Biochemist: The target is the MJ1316 RNA cyclic group end recognition domain-containing protein from Pyrodictiaceae, or possibly one domain of it: MPGRRGEIHEAVARFFHTSSTGYIVIAERGTATGVKRIPRERIARVTRSHLVLEDGTVIPLHRVIAIEDGEGGTIWQRYKSSKDGEREA

The starting antibody Fv is: VH: QVQLVQSGAEVKKPGSSVKVSCRASGGSSRDPRMSWVRQAPGQGLEWMGGIILIYGTAHYAQKFQGRVTITADASTSTAYMELSSLRSEDTAVYYCARLVLVYDEETGDYFYIMAYWGQGTLVTVSS VL: AIRMTQSPSSVSASVGDRVTITCRASQSIDSAVAWYQQKPGKAPKLLIYSASTLQSGVPSRFSGSGSGTDFTLTISSLQPEDFATYYCQQTFNGPYTFGPGTKVDIK

Folding the sequences together gives this model.
Amino acid sequence: MPGRRGEIHEAVARFFHTSSTGYIVIAERGTATGVKRIPRERIARVTRSHLVLEDGTVIPLHRVIAIEDGEGGTIWQRYKSSKDGEREA
Amino acid sequence: QVQLVQSGAEVKKPGSSVKVSCRASGGSSRDPRMSWVRQAPGQGLEWMGGIILIYGTAHYAQKFQGRVTITADASTSTAYMELSSLRSEDTAVYYCARLVLVYDEETGDYFYIMAYWGQGTLVTVSS
Amino acid sequence: AIRMTQSPSSVSASVGDRVTITCRASQSIDSAVAWYQQKPGKAPKLLIYSASTLQSGVPSRFSGSGSGTDFTLTISSLQPEDFATYYCQQTFNGPYTFGPGTKVDIK
């Protein structure tokens, strides 16, 4: 079973190189929602451990909780509903 | 495999504006990013700004903020750079460059490189 | 913005010489450096990206190394066609600043 960092990296990397729109959603204390949505276009680089934004901000990948497309759909999320997984299993 | 063709040379008077075009052909990209880089005679390369063609979202170096406007027409794969309030020190060759997203197998990183460059457009500002 | 410096500003060397050009970033940028060759009247040509990865079609006499703040471009055996100006560029985040350039003259 791949590690959590490997799963997150794969999802973020796939989003980064296949999508021109959408958002990376991270956990962020101090916001009203507890999250921050980072537009795809603000991302300059994806490494195995972090994102680098165009303004130089470095965000560890373990802070990523979801990935959204440009149409409001969820591409990936850290915790999927077990109902969906049980249905396919 | 991407080819960038820029508009022709221009001679401008101080205080005027210039708009340089850069049309891309060939290749495909989900994230068609372009940068503008200038080079004054005998000087080095200076990054001015960039744009993501399908969004028209532009970013500028601080030095050019307020004088440069970078726009795009995604339907024609063309980026534009307009520099206003021209001065003699704006005399330069203006290049466009297309960014390509690459994967480095050793580091596992994805990032952009300026792999394709236009032929350059000489803008001369003289009274 | 991240500042880039280069050394030397120019060098004269003979065919067959080993030429080394260095580049320093004002902050750590991991391996996010590209190197370009520019000949008079031509657009820059990408040689190396990610500090050490050769772009397709670039001769193997070109190599790059470094990480953090200090980076090096090496030409192992200088050829007549290598007469040019060489630029480093940080590719970490915008603005994507260039070094001031190193002119290589062949004697």

Structural biologist: All structures and binding effects here are computed estimates, with no experimental test behind them.

Biochemist: Numbering sequentially along each chain, with H: for heavy, L: for light and no prefix for the target, what do H:P32E, H:I113G and L:N93T do?

Structural biologist: They are expected to reduce affinity greatly. In the parent, L:Asn93 of CDR-L3 lies against Glu54 and Gly56 and hydrogen-bonds to the Glu54 backbone. H:Pro32 and H:Ile113 make no stable target contact, but may shape their loops. The variant has no reliable docking arrangement, so the cause stays open.

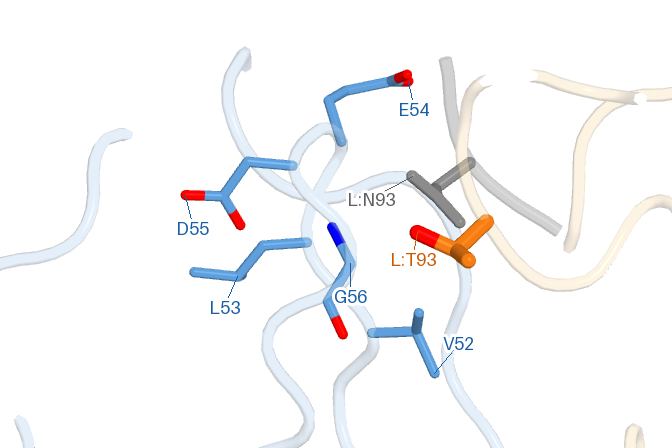
L:N93T near Val52 and Glu54 to Gly56, with the old side chain gray, the new one orange and target residues blue. In every panel, a dashed line is a polar contact in that particular model; a bond that most other predictions lack is treated as absent in the text.

Biochemist: What about H:R33F with H:D109Q?

Structural biologist: Expect a large reduction in affinity. H:Arg33 in CDR-H1 forms a salt bridge with Glu54, and H:Asp109 in CDR-H3 forms one with Arg45. Removing both charges plausibly costs two anchors, though the variant cannot be placed with confidence.

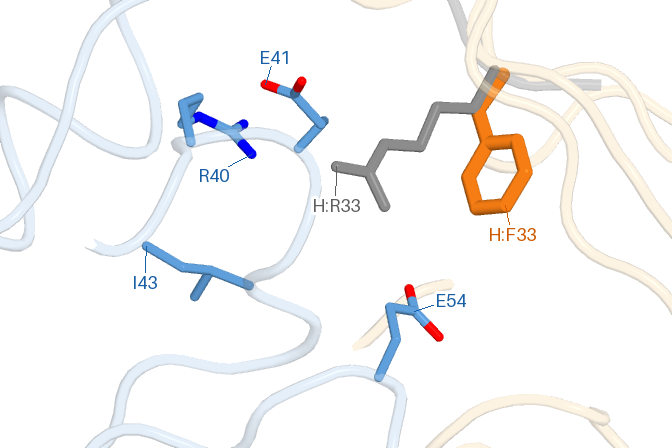
H:R33F near Arg40, Glu41, Ile43 and Glu54, with the variant superimposed on the parent's pose.

Biochemist: And H:E106R, H:G108L and L:N93H?

Structural biologist: These are expected to enhance affinity, and become the parent. In CDR-H3, H:Leu108 keeps glycine's backbone hydrogen bond to His9 and adds packing against Arg48. H:Glu106 only grazed Arg48, and its replacement has no lasting contact. L:His93 retains asparagine's contacts and also reaches Val52. The extra packing may explain the gain, but no mutation is isolated.

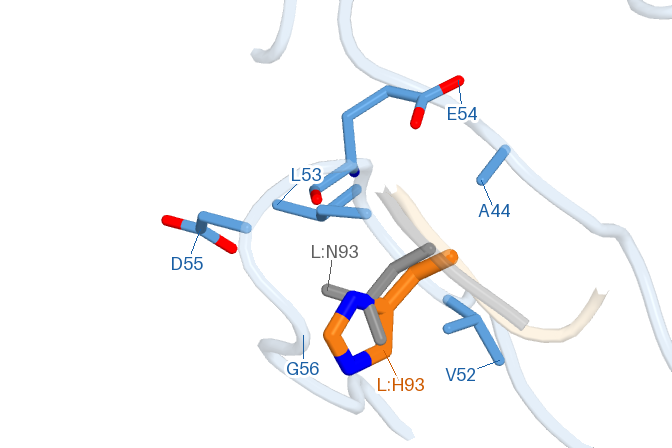
L:N93H beside Val52, Glu54 and Gly56.

Biochemist: How do H:R30T, H:R33K and L:H93Y compare?

Structural biologist: Predicted affinity is about the same, so the parent stays. Threonine at H:30 in CDR-H1 gives up arginine's contacts with Thr18. H:Lys33 loses the hydrogen bond to the Glu41 backbone but keeps the Glu54 salt bridge, and avoids arginine's close approach to the like-charged Arg40. L:Tyr93 trades Val52 and Glu54 for Asp55, still touching Gly56. Gains and losses may cancel.

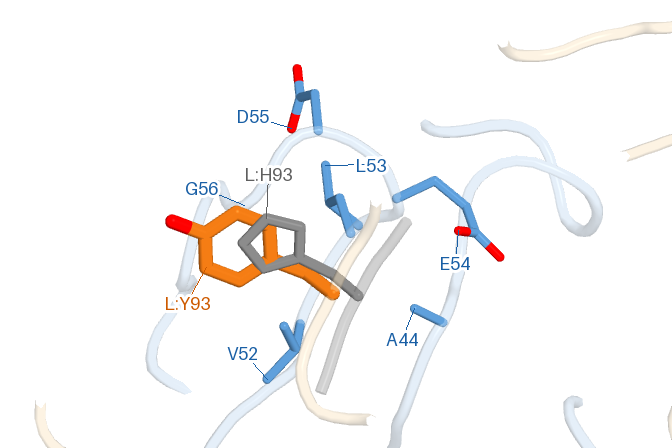
L:H93Y beside Val52 and Glu54 to Gly56.

Biochemist: What happens with H:D31N, H:T107D and H:L108G?

Structural biologist: The set is expected to reduce affinity. Neutral H:Asn31 in CDR-H1 rests against Ser20, without aspartate's salt bridge to Arg40. Glycine at H:108 keeps the His9 backbone bond but has no side chain to cover Arg48, and H:Asp107 only brushes that arginine, as threonine did. Either lost contact could matter.

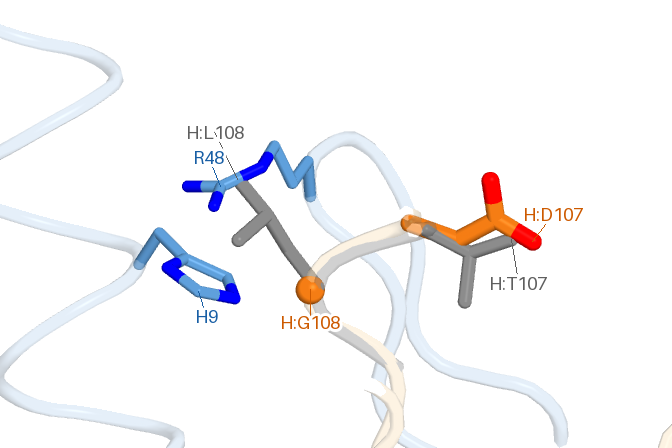
H:L108G and H:T107D with His9 and Arg48.

Biochemist: Take H:I54L with H:Y112L.

Structural biologist: Affinity is expected to fall sharply. Either side chain at H:54 in CDR-H2 hardly meets Ser20, so I suspect H:112 in CDR-H3. Tyrosine there packs against Phe16 and hydrogen-bonds to Arg40, while the shorter, nonpolar leucine merely grazes Ala44. H:Arg30 and H:Arg33 also lose contacts.

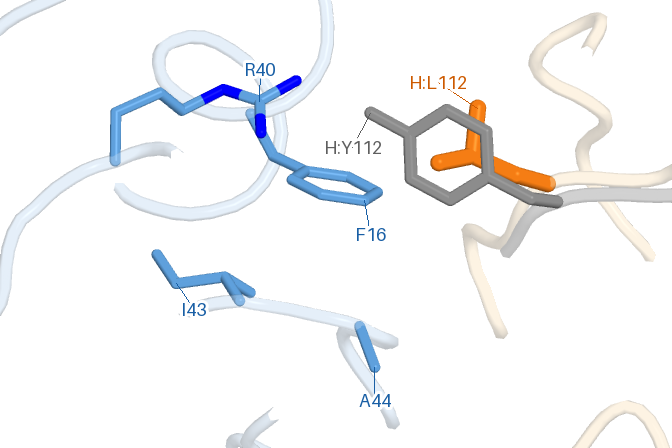
H:Y112L among Phe16, Arg40, Ile43 and Ala44.

Biochemist: What does L:F92L do alone?

Structural biologist: It is expected to leave affinity essentially unchanged. This CDR-L3 phenylalanine touches Arg45 and Val52, whereas leucine keeps only Val52, and L:His93 loses its bond to the Glu54 backbone. Hydrophobic cover for Val52 may be enough here. The parent keeps phenylalanine.

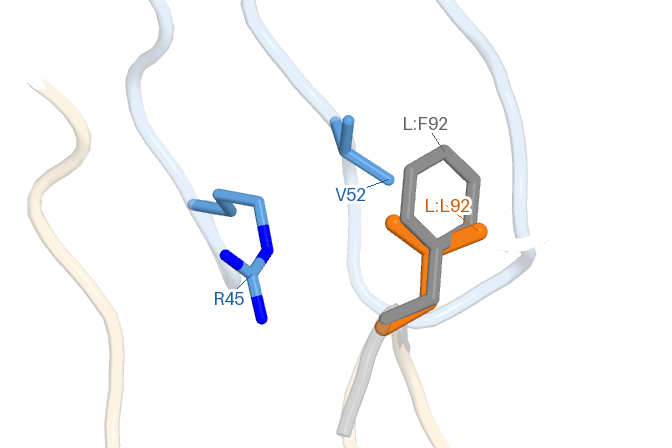
L:F92L with Arg45 and Val52.

Biochemist: And H:D109Y?

Structural biologist: That one mutation is expected to reduce affinity severely. Aspartate pairs with Arg45 and sits against Thr47, while the variant yields no trustworthy complex. A bulky, neutral ring may fit poorly where a small polar group meets the arginine.

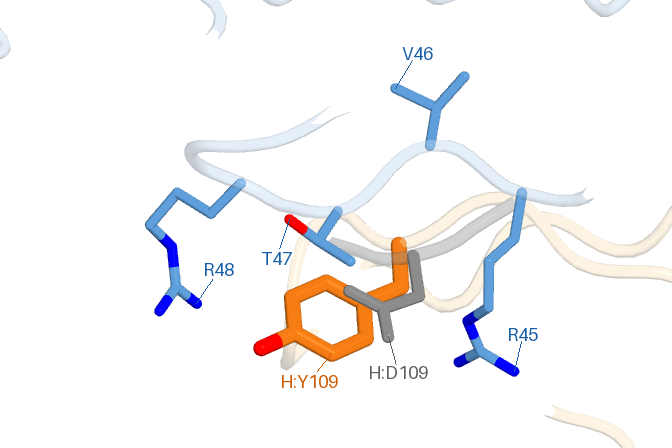
H:D109Y near Arg45, Val46, Thr47 and Arg48.

Biochemist: What comes of H:F111Y?

Structural biologist: Lower affinity is predicted. Both rings pack against Arg45 from this CDR-H3 position, so the contacts don't explain the loss. The added hydroxyl may be awkward to accommodate.

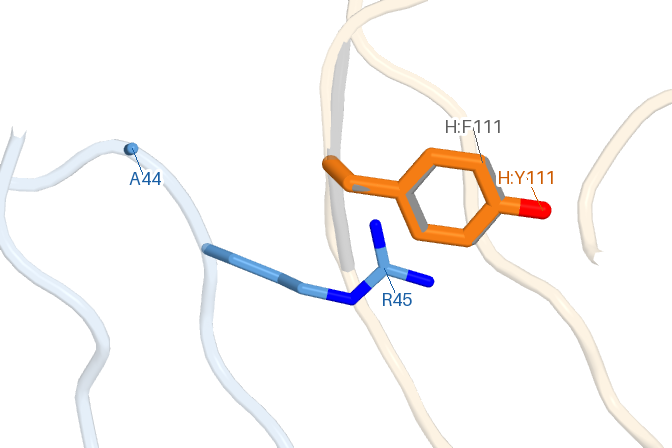
H:F111Y beside Ala44 and Arg45.

Biochemist: How about H:Y55H with H:F111L?

Structural biologist: The pair is expected to reduce affinity. In CDR-H2, H:His55 still touches Thr21 and Glu41, but lacks tyrosine's Ser20 packing and its hydrogen bonds to the Ser20 and Thr21 backbone. H:Leu111 stays against Arg45, which gains a salt bridge to L:Asp30 but loses its bond to the L:Thr91 backbone. H:Leu108 and L:His93 lose hydrogen bonds too. Either mutation could be responsible.

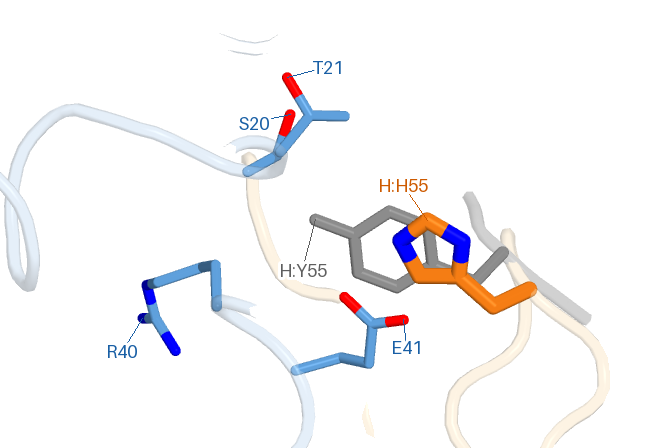
H:Y55H with Ser20, Thr21, Arg40 and Glu41.

Biochemist: What about H:F111E?

Structural biologist: It is expected to reduce affinity. Glutamate forms a salt bridge with Arg45, as does L:Asp30, and L:Ala32 adds packing. Yet the ring's packing is gone, along with hydrogen bonds from L:Thr91 and L:His93. I infer that a flat, nonpolar face suits this spot better than another charge.

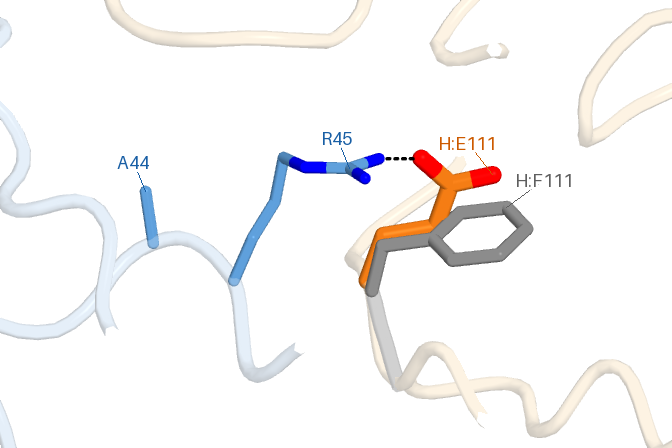
H:F111E beside Ala44 and Arg45.

Biochemist: Then H:D31Q, H:R33Q and L:F92Q?

Structural biologist: A steep drop in affinity is expected. The glutamines remove the charges that pair with Arg40 and Glu54, and put a polar group where phenylalanine covered Val52. With no dependable model of the complex, I can't apportion the loss.

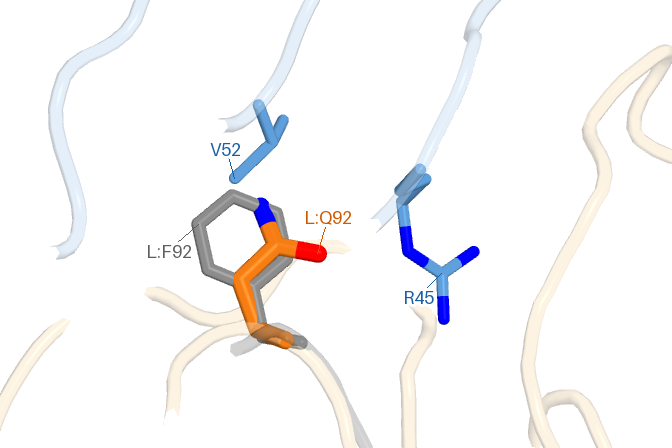
L:F92Q near Arg45 and Val52, with the variant overlaid on the parent's pose.

Biochemist: What do H:Y55H, H:F111Q and L:Y96N give?

Structural biologist: They are expected to reduce affinity substantially. L:Tyr96 in CDR-L3 packs against Glu54 and hydrogen-bonds to it, while asparagine is apparently too short to do either. H:Gln111 touches Arg45, but the light chain contacts shift as they did with glutamate. H:His55 keeps the Ser20 backbone bond and Thr21 packing, losing tyrosine's other contacts.

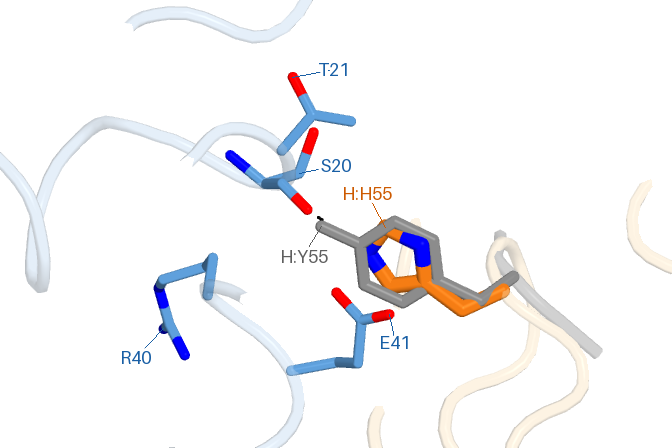
H:Y55H near Ser20, Thr21, Arg40 and Glu41.

Biochemist: And H:Y55H with L:F92P and L:H93T?

Structural biologist: Predicted affinity is far lower. L:Pro92 touches Arg45 but leaves Val52, L:Thr93 only skims Val52 and Gly56, and H:His55 scarcely reaches Ser20 and Thr21. L:Thr91 and L:Gly94 each lose a backbone hydrogen bond, despite new contacts elsewhere. Proline may distort CDR-L3 where it runs along the target.

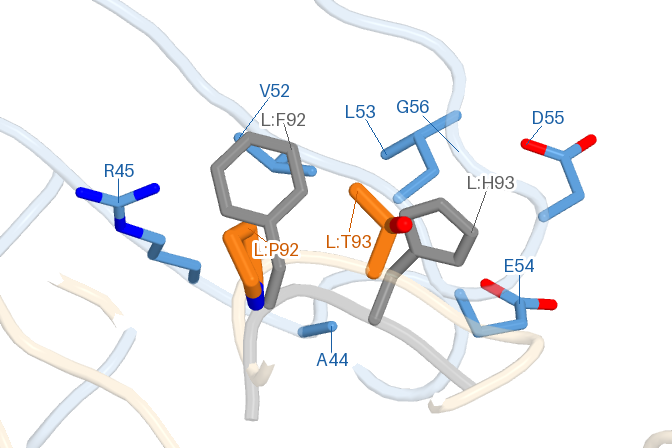
L:H93T and L:F92P near Arg45, Val52, Glu54 and Gly56.

Biochemist: How do H:Y112F and L:Y96I fare?

Structural biologist: Together they are expected to reduce affinity greatly. Both remove a tyrosine hydroxyl, from residues that hydrogen-bond to Arg40 and Glu54 respectively. Nonpolar replacements may leave those charges poorly satisfied, but the variant's placement is too uncertain to show it.

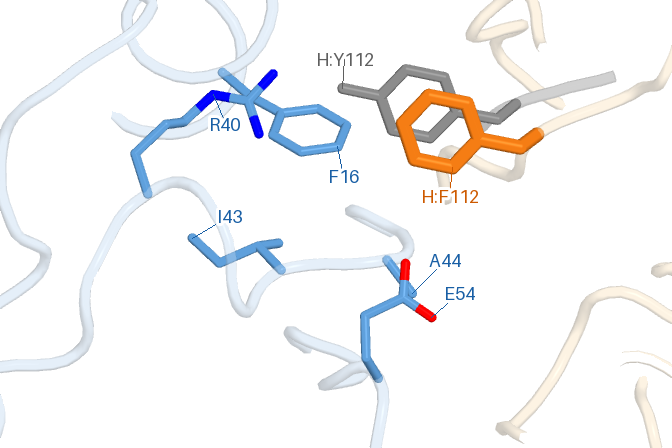
H:Y112F near Phe16, Arg40 and Glu54, with the variant superimposed on the parent's pose.

Biochemist: What does L:P95L do?

Structural biologist: It is expected to enhance affinity, and joins the parent. Proline made no consistent contact from CDR-L3, whereas leucine packs against Asp55 and forms a backbone-to-backbone hydrogen bond with Glu54. Unlike proline, it has an amide hydrogen to donate, which may be the key. H:Arg33 gains a bond to the Ile43 backbone, H:His59 reaches Glu54, and L:Phe92 swaps Arg45 packing for a backbone bond. H:Arg30 loses its Thr18 packing, and L:His93 its Glu54 bond.

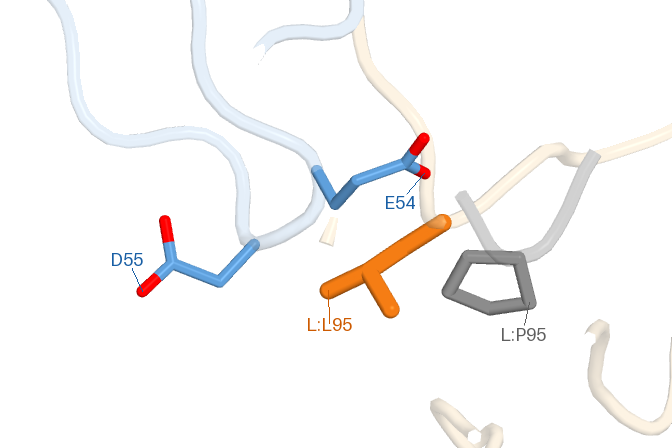
L:P95L beside Glu54 and Asp55.

Biochemist: What about H:I52F with H:Y55H?

Structural biologist: Enhanced affinity is expected, so both are carried forward. H:Ile52 in CDR-H2 touched only Glu41, while the larger phenylalanine spans Ser20, Arg40 and Glu41. H:His55 matches tyrosine's contacts in this parent, and the H:Asp31 salt bridge to Arg40 disappears. The broader packing is a plausible source of the gain, though neither mutation is tested alone.

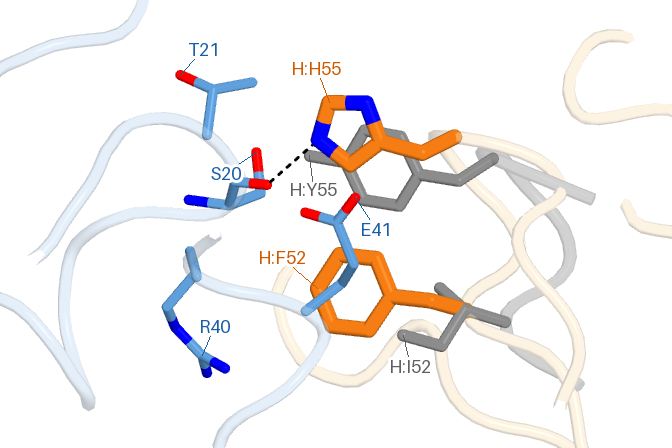
H:Y55H and H:I52F with Ser20, Thr21, Arg40 and Glu41.

Biochemist: And H:D109N with H:Y110H?

Structural biologist: No appreciable change in affinity is expected, and the parent stays. H:Asn109 replaces the Arg45 salt bridge with a hydrogen bond and keeps Thr47. Next along CDR-H3, H:His110 preserves tyrosine's packing on the helical Ala13, Phe16 and His17 and its backbone pairing with Val46. It adds Val46 packing and a His17 hydrogen bond, which might offset the lost charge.

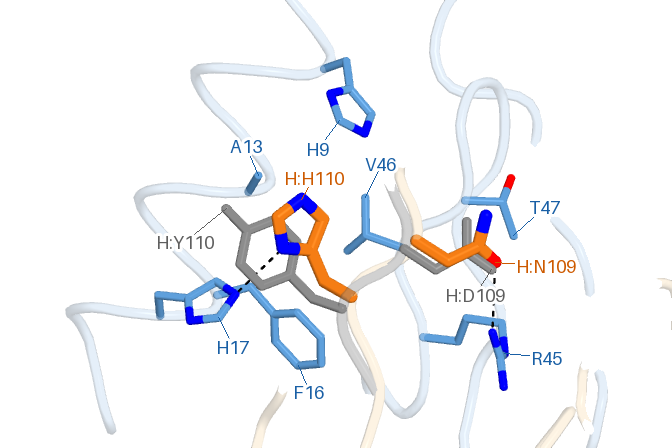
H:Y110H and H:D109N with Ala13, Phe16, His17, Arg45, Val46 and Thr47.

Biochemist: Which design comes out best overall?

Structural biologist: The one carrying H:I52F, H:Y55H, H:E106R, H:G108L, L:N93H and L:P95L, with a confidently modeled interface and predicted affinity far above the start: VH: QVQLVQSGAEVKKPGSSVKVSCRASGGSSRDPRMSWVRQAPGQGLEWMGGIFLIHGTAHYAQKFQGRVTITADASTSTAYMELSSLRSEDTAVYYCARLVLVYDERTLDYFYIMAYWGQGTLVTVSS VL: AIRMTQSPSSVSASVGDRVTITCRASQSIDSAVAWYQQKPGKAPKLLIYSASTLQSGVPSRFSGSGSGTDFTLTISSLQPEDFATYYCQQTFHGLYTFGPGTKVDIK

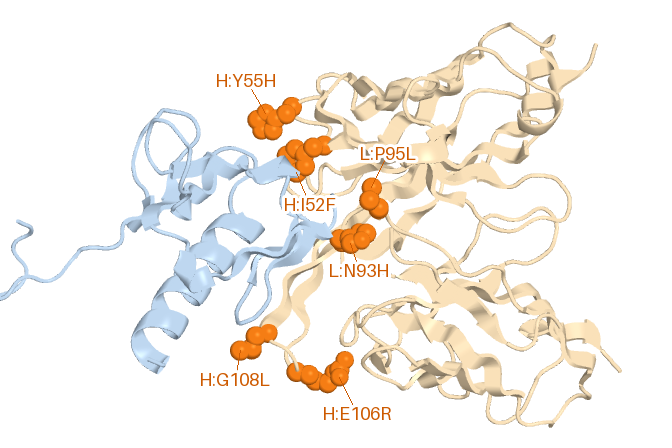
The whole final complex, with the target pale blue, the binder pale orange and side chains that differ from the start as orange spheres.

Biochemist: So what does this target want from a binder?

Structural biologist: The predictions favor an interface built around Arg45, Glu54 and the helix bearing Phe16. Arg45 prefers phenylalanine at H:111 and a small polar partner, aspartate or perhaps asparagine, at H:109. Glu54 suits a positive side chain at H:33 and backbone hydrogen bonds from L:Gly94 and L:Leu95. The helix takes packing from H:Leu101, a ring at H:110 and H:Tyr112, which also bonds to Arg40. Phenylalanine or leucine at L:92 covers Val52, and larger hydrophobic residues at H:52 and H:108 appear in designs with better predicted affinity.

The predictions argue against tyrosine at H:109, tyrosine or glutamate at H:111, and proline at L:95. From combined mutations, they also caution against neutralizing H:33, putting proline or glutamine at L:92, and replacing H:Tyr112 or L:Tyr96.